# Side-chain changes in an antibody Fv against a Gigaspora protein

The target is an MD-2-related lipid-recognition domain-containing protein from Gigaspora.

Target sequence: MLYMANANDPFIPCEDGTLMNSVFWDPDPLGGPGSSVSFNILQRFDNPTAEATLEFAFLDANSKHTSGVTYNLIPNTTNINFTYPMLVPQFLPPQYIVQVQVVEAEGIGDPVVLCCVRFPRFG

Starting heavy (HC) and light (LC) variable domains, each numbered sequentially: VH: QVQLVESGGGVVQPGRSLRLSCAASGFTLSDTATHWVRQAPGKGLEWVAVIRRDESKKYYADSVKGRFTISRDNSKNTLYLQMNSLRAEDTAVYYCAREIQVIDARVLAFDIWGQGTMVTVSS VL: DIQMTQSPSTLSASVGDRVTITCRASQSVYDELAWYQQKPGKAPKLLIYKASTLQSGVPLRFSGSGSGTEFTLTISSLQPDDFATYYCQQYRSGLTFGQGTKVEIK

Here is the predicted structure of the unmutated complex.
Amino acid sequence: MLYMANANDPFIPCEDGTLMNSVFWDPDPLGGPGSSVSFNILQRFDNPTAEATLEFAFLDANSKHTSGVTYNLIPNTTNINFTYPMLVPQFLPPQYIVQVQVVEAEGIGDPVVLCCVRFPRFG
Amino acid sequence: QVQLVESGGGVVQPGRSLRLSCAASGFTLSDTATHWVRQAPGKGLEWVAVIRRDESKKYYADSVKGRFTISRDNSKNTLYLQMNSLRAEDTAVYYCAREIQVIDARVLAFDIWGQGTMVTVSS
Amino acid sequence: DIQMTQSPSTLSASVGDRVTITCRASQSVYDELAWYQQKPGKAPKLLIYKASTLQSGVPLRFSGSGSGTEFTLTISSLQPDDFATYYCQQYRSGLTFGQGTKVEIK
């Protein structure tokens, strides 16, 4: 049984990374292209992060990446407790997946997904 | 006023060594990450190496790993590329490039470049 | 490695034309993409980073758009100073450049 303290429903795990602690956005479903949306993120890390980014991805129904936004985390982050405003992508498919993840990469090294969650919106 | 100037290029035979220098002025190399990027005659750009603010964090393209060494002398504000076991495919203009510093975003792009120094490896 | 493919390889255009260059990544690079302009015998010049952010001092006729795997650089009204080769560069995983797009006078 998957648990997330404050999250939009339904959600599913990603193939990599642990399930995120809390991801909520408003409005859900997303509004039209160019409209405003805010993501509330609560996430604790057992180990302080090094070079990490918080990443928002909008996938199509086949899980293909169509758009995304990344935010750099402050070095040595132990938790995230913040609201991220952004705009709905111009080319959002009618059936989409919202993916939120934290990724760590040293310099140009291969990215490692620390935590991740997906929110299918097919209807 | 901000400038990078490469030197040390020349014509060398395969198997030989060459050391490139990159002198910085108007900014301090130890405050940022600095890269080497090369361009073969009539070809595109290829990333070669980086040294981070923390000098122990050095990364190389697979094509040069084990043969090239990036280093920095902070007292001279100068970046180096030691090139050993040179091959014909190493023939290129070598640029040093400064990684742009952007608040709240991970950006590995280059806002200041030197003029380049030509390395020709031929029998 | 993430491969970056630009199209077209060469583009002929007249002053005043709207020019669009595309860059496609072999896997998602999110918004971690930059554009450069390079003239013969000169170093590249940064135009755009983070897919759409214009570098300081770059004319407003340049713009970038896209995310994920498909990106465009647009020059709204081509000027004589814009005849050059343009490169995209991803920085999501490793650092790789597209093969370049040469913009020539028609």

Nothing was measured in a laboratory: every structure and outcome here is a computed prediction.

1. HC Arg106→His changes a CDR-H3 residue that rests against target Thr53 and hydrogen-bonds to the backbone of target Gly107. The mutant ranks worse than the starting design, which remains the running best. No reliable pose emerges, but histidine may be too short to reach that backbone.

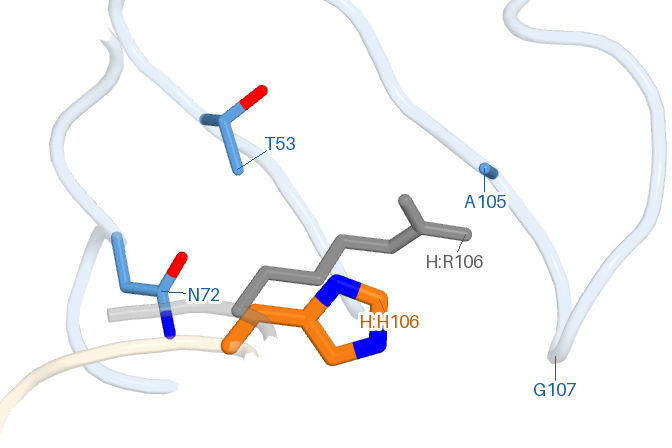
HC Arg106→His near target Thr53 and Gly107, with the old side chain gray, the new one orange and target residues blue. Here and below, any dashes link polar atoms that lie close in one sampled model; the discussion ignores those that don't recur across predictions.

2. HC Leu108→Ser/LC Leu95→Val replaces leucines in CDR-H3 and CDR-L3 that both touch target Ile108. The modelled interface deteriorates. Neither smaller residue keeps a steady contact, suggesting that the isoleucine needs nonpolar cover, although the two effects cannot be separated.

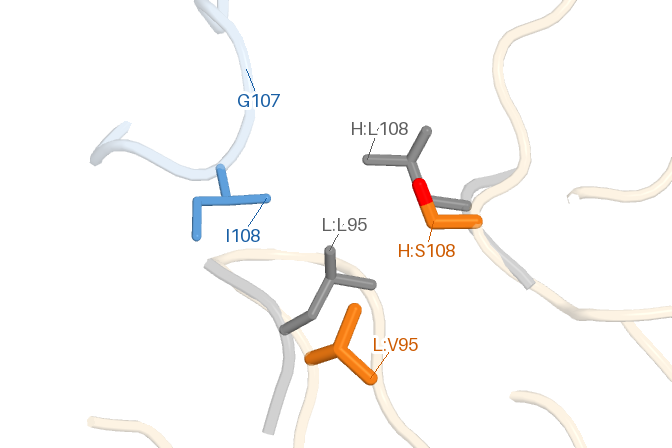
HC Leu108→Ser/LC Leu95→Val with target Gly107 and Ile108.

3. HC Asp104→Asn neutralizes a CDR-H3 residue that grazes target Tyr71 and Asn72. Predicted affinity increases, and this mutant becomes the running best. The asparagine only brushes target Asn72 and Ile74, while LC Tyr30, Asp31 and Glu32 gain contacts with target Gly68, Val69 and Thr70, respectively. Shedding a negative charge may help against this acidic site.

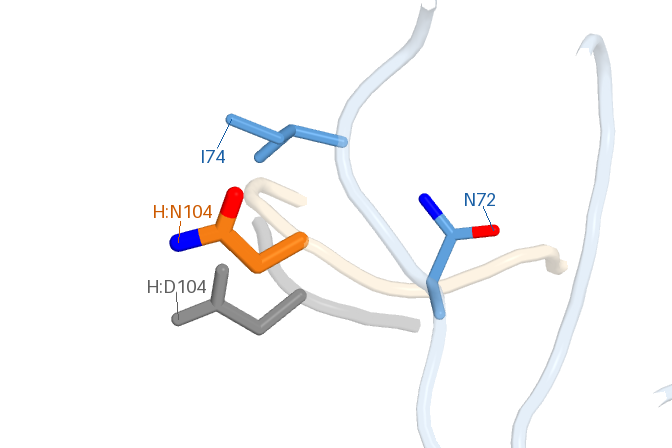
HC Asp104→Asn beside target Asn72 and Ile74.

4. HC Lys57→Arg alters a CDR-H2 residue salt-bridged to target Glu106. It ranks worse than the running best. The bridge survives, but another, from HC Arg52 to target Glu51, disappears, as does packing between LC Ser67 and target Ser67. The bulkier group may unsettle the fit.

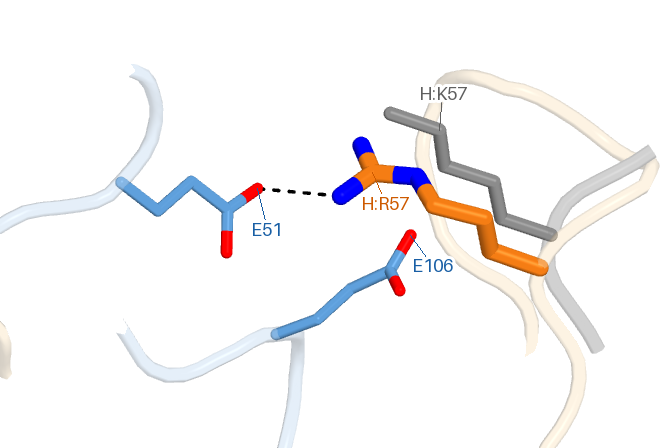
HC Lys57→Arg with target Glu51 and Glu106.

5. HC Ala105→Lys/LC Gly94→Arg replaces a CDR-H3 alanine grazing target Asn72 and a CDR-L3 glycine that shares a backbone hydrogen bond with target Ile108. Predicted affinity decreases sharply. Both new residues only skim those partners; the backbone bond is lost, along with one from LC Ser93 to target Asp110. Crowding of CDR-L3 is plausible, though the lysine may contribute.

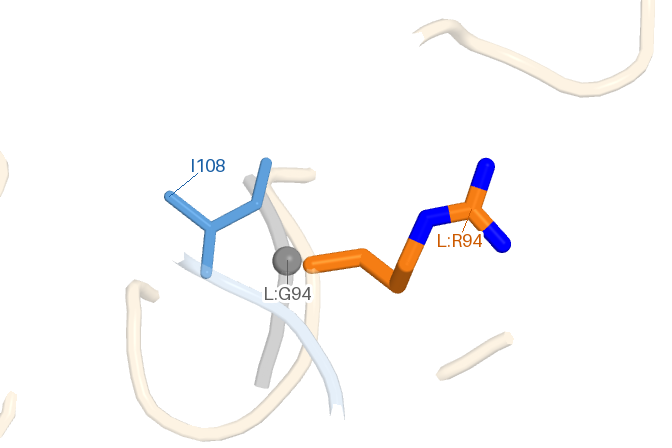
LC Gly94→Arg beside target Ile108.

6. HC Asn104→Leu/LC Asp31→Phe changes the asparagine near target Asn72 and Ile74, plus a CDR-L1 aspartate that touches target Val69 and hydrogen-bonds to target Thr70. The mutant ranks far worse. Its pose is uncertain; phenylalanine cannot supply a side-chain hydrogen bond to threonine, but either change could be responsible.

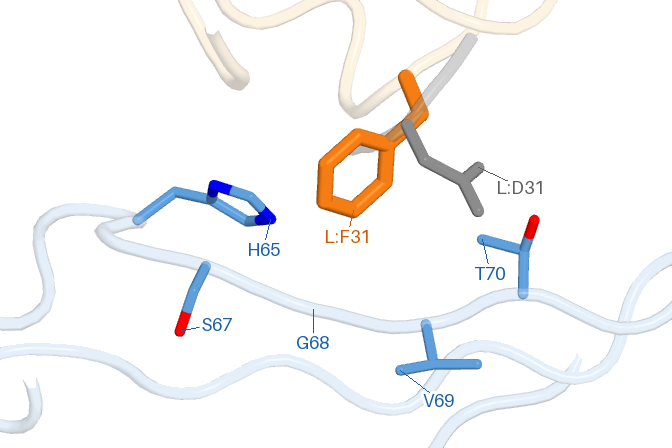
LC Asp31→Phe near target Gly68, Val69 and Thr70.

7. LC Arg92→Trp replaces the CDR-L3 residue salt-bridged to target Glu55. The modelled interface deteriorates severely, leaving no dependable pose. A bulky, neutral ring probably deprives the glutamate of its countercharge.

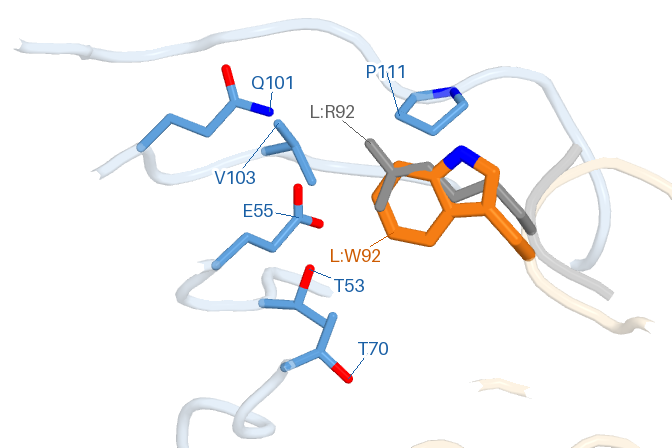
LC Arg92→Trp with target Glu55, Val103 and Pro111.

8. LC Tyr30→Ser changes a CDR-L1 residue that lies across target Glu55, Ala57, His65, Gly68 and Thr70 and hydrogen-bonds to target Gln101. A large decrease in predicted affinity follows. The antibody cannot be placed with confidence, presumably because serine is too small to cover this face of the strands.

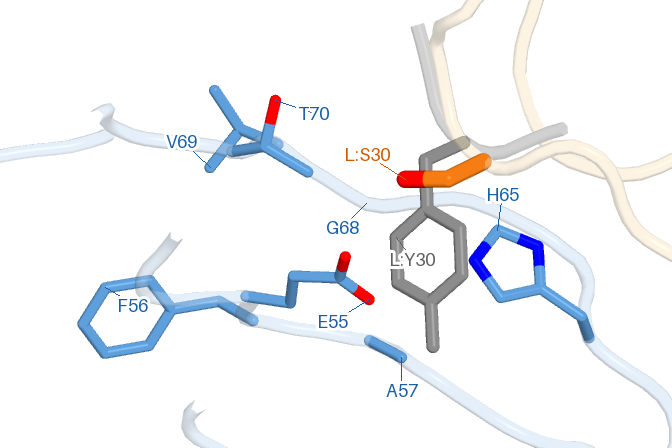
LC Tyr30→Ser with target Glu55, Ala57, His65 and Thr70.

9. LC Leu95→Arg puts a charge where leucine meets target Ile108. This ranks far below the running best. No trustworthy pose results, but burying a charge against isoleucine is likely to be costly.

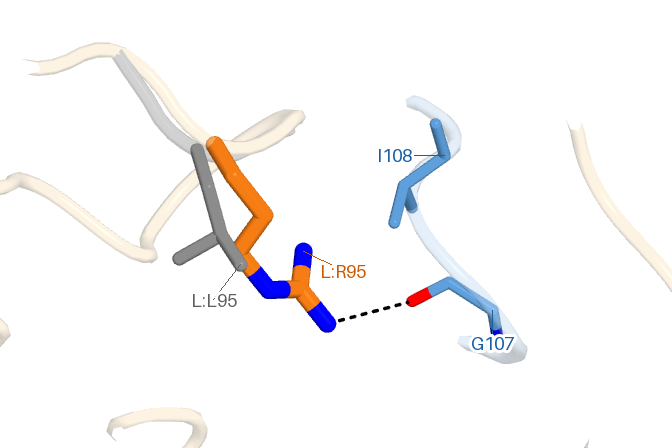
LC Leu95→Arg beside target Gly107 and Ile108.

10. HC Arg52→Lys shortens a CDR-H2 residue that forms a salt bridge with target Glu51 and leans on target Gly107. The modelled interface deteriorates. Lysine loses the bridge and scarcely reaches the glycine, so positive charge alone seems insufficient here.

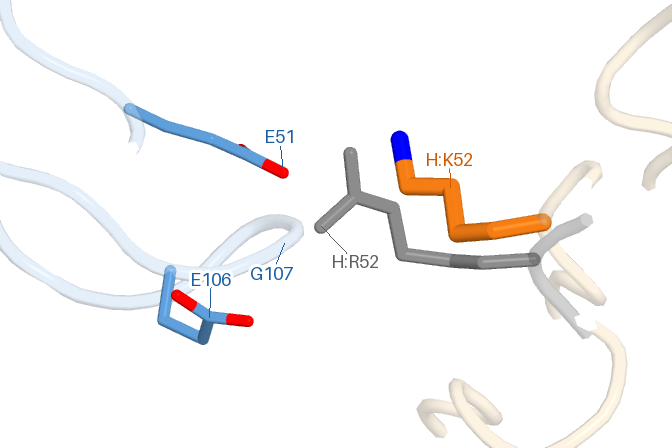
HC Arg52→Lys with target Glu51, Glu106 and Gly107.

11. LC Tyr30→Phe removes the hydroxyl that bonds to target Gln101. Predicted affinity decreases. The ring keeps its packing partners, but the hydrogen bond is gone and LC Glu32 leaves target Thr70. The hydroxyl therefore appears to add something beyond the ring.

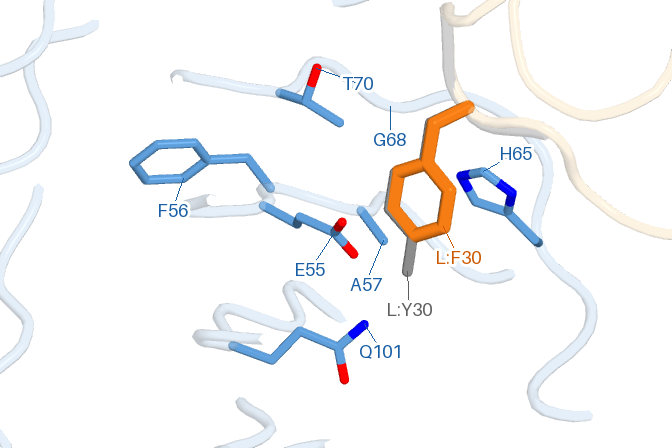
LC Tyr30→Phe with target Glu55, His65 and Gln101.

12. LC Ser93→Asn enlarges a CDR-L3 residue hydrogen-bonded to target Asp110. The mutant ranks worse. Asparagine keeps that bond, so local contacts do not explain the result, although elsewhere HC Arg52 loses its bridge to target Glu51.

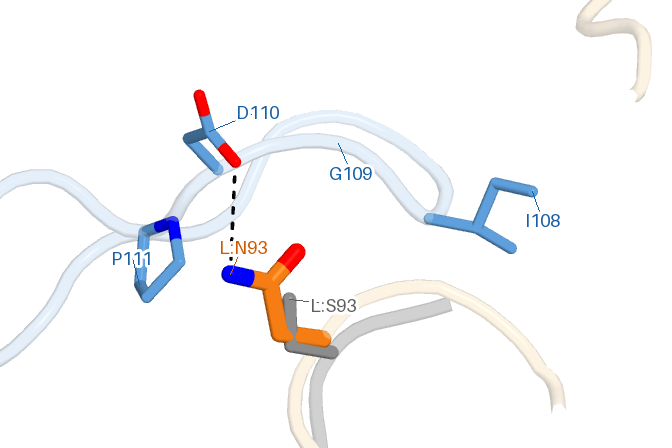
LC Ser93→Asn near target Asp110 and Pro111.

13. HC Arg52→Tyr/HC Arg53→Lys changes the arginine contacting target Glu51 and Gly107, and a neighbor with no stable target contact. The modelled interface improves, and both changes enter the running best. Tyrosine gives up the salt bridge but lies against target Gly107 and Ile108, hydrogen-bonding to the latter's backbone; the lysine still lacks a steady partner. A closer fit to this loop may outweigh the hydrogen bonds lost from LC Tyr30 to target Gln101 and from LC Ser67 to target Gly68, though neither change is tested alone.

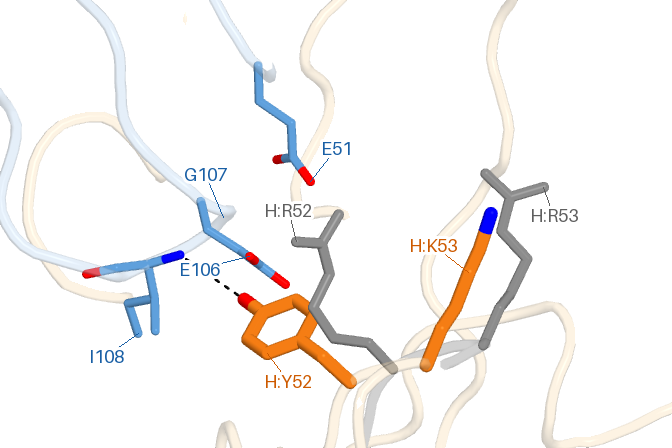
HC Arg52→Tyr/HC Arg53→Lys with target Glu51, Gly107 and Ile108.

14. LC Asp31→Glu lengthens the acid that touches target Val69 and hydrogen-bonds to the side chain and backbone of target Thr70. Predicted affinity increases greatly, giving a new running best. Glutamate keeps the same contacts. Elsewhere, HC Arg106 gains packing with target Ala105 and a bond to the backbone of target Gly109, while LC Tyr30 bonds to target Gln99 but gives up some other contacts. The extra reach may let the whole Fv settle differently.

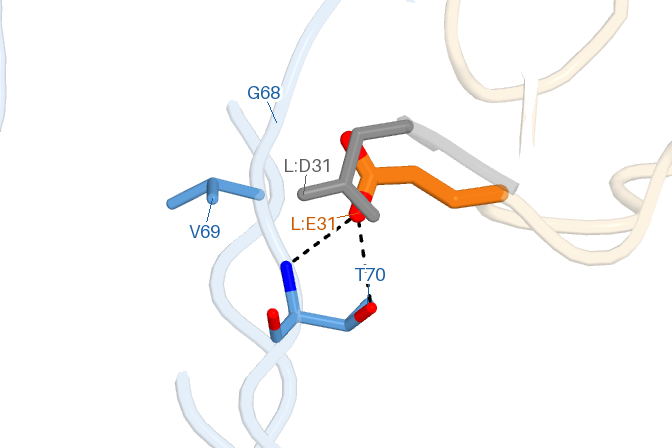
LC Asp31→Glu beside target Gly68, Val69 and Thr70.

15. HC Tyr59→Phe takes the hydroxyl from a CDR-H2 ring resting on target Ile108. The ranking is essentially unchanged, and tyrosine stays. Phenylalanine makes the same contact, suggesting that the hydroxyl is dispensable.

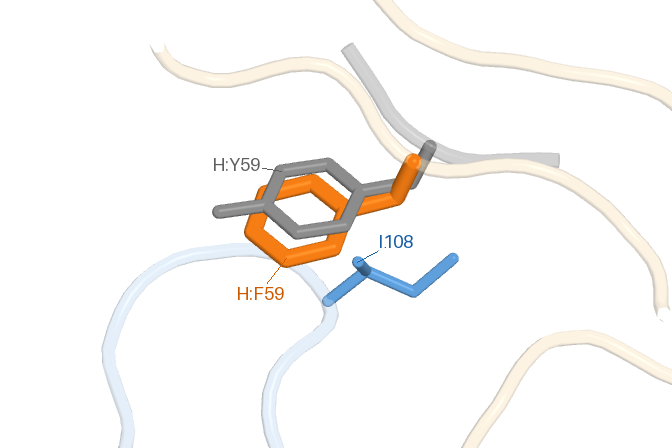
HC Tyr59→Phe beside target Ile108.

16. HC Tyr52→Asn/LC Arg92→Tyr replaces the tyrosine engaging target Gly107 and Ile108, and the arginine that pairs with target Glu55 and touches target Pro111. The modelled interface deteriorates markedly. Asparagine makes no lasting contact, and the new tyrosine keeps the proline contact without the salt bridge. Hydrogen bonds to target Gly109 and Asp110 also vanish. Both changes may contribute, in unknown shares.

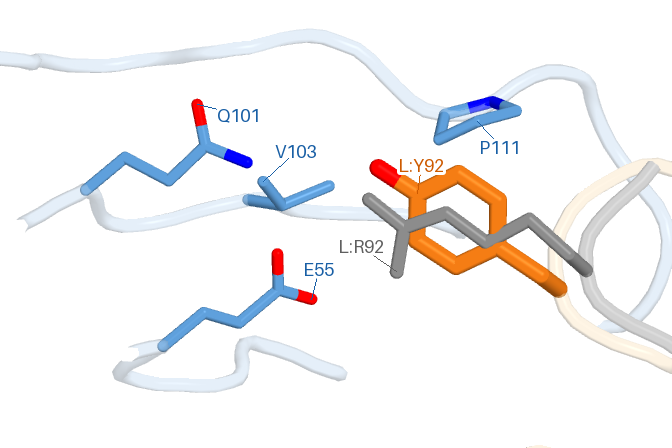
LC Arg92→Tyr with target Glu55 and Pro111.

17. HC Tyr59→Trp enlarges the ring against target Ile108. Predicted affinity holds about level, and the running best stands. Tryptophan preserves the contact, although HC Arg106 loses its bond to target Gly109. This position seems to accept aromatic rings of differing size.

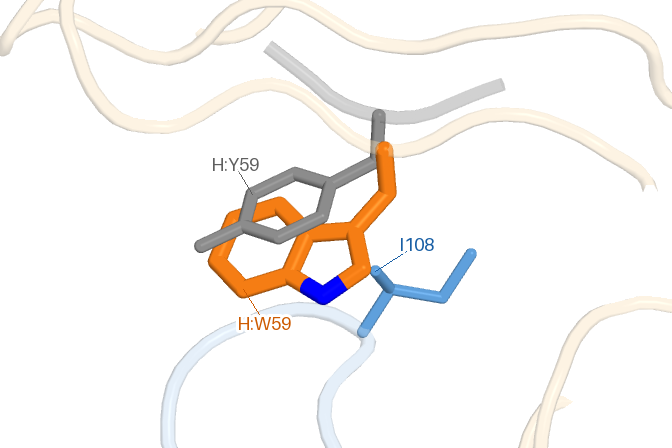
HC Tyr59→Trp beside target Ile108.

The overall best is mutant 14, which carries HC Arg52→Tyr/HC Arg53→Lys/HC Asp104→Asn/LC Asp31→Glu. It ranks far better than the start, and its interface is confidently predicted.

Final sequence: VH: QVQLVESGGGVVQPGRSLRLSCAASGFTLSDTATHWVRQAPGKGLEWVAVIYKDESKKYYADSVKGRFTISRDNSKNTLYLQMNSLRAEDTAVYYCAREIQVINARVLAFDIWGQGTMVTVSS VL: DIQMTQSPSTLSASVGDRVTITCRASQSVYEELAWYQQKPGKAPKLLIYKASTLQSGVPLRFSGSGSGTEFTLTISSLQPDDFATYYCQQYRSGLTFGQGTKVEIK

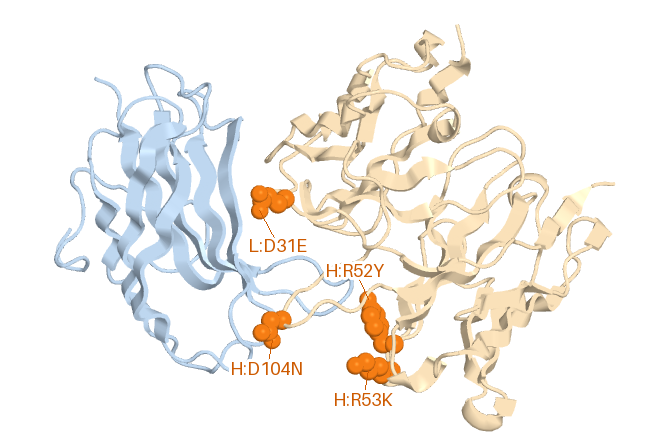
The final complex, with the target pale blue, the antibody pale orange and side chains that differ from the start as orange spheres.

The predictions favor a binder that holds two parts of this target. At the loop around target Ile108, they favor nonpolar cover from HC Trp47, HC Leu108, LC Leu95 and an aromatic ring at HC position 59. HC Tyr52 and HC Arg106 supply hydrogen bonds to the loop's backbone, while HC Lys57 and LC Ser93 meet its acids, target Glu106 and Asp110.

On the neighboring strands, they favor LC Tyr30 with both ring and hydroxyl, the longer acid LC Glu31 at target Thr70, and the positive LC Arg92 opposite target Glu55. At the edge, neutral asparagine is preferred to aspartate at HC position 104.

The changes to avoid, by these predictions, are shrinking the leucine pair, placing a charge at LC position 95, and trading LC Arg92 for an aromatic residue. Bulk at LC Gly94 and a nonpolar ring at LC position 31 are also suspect, though each is tested only alongside another change.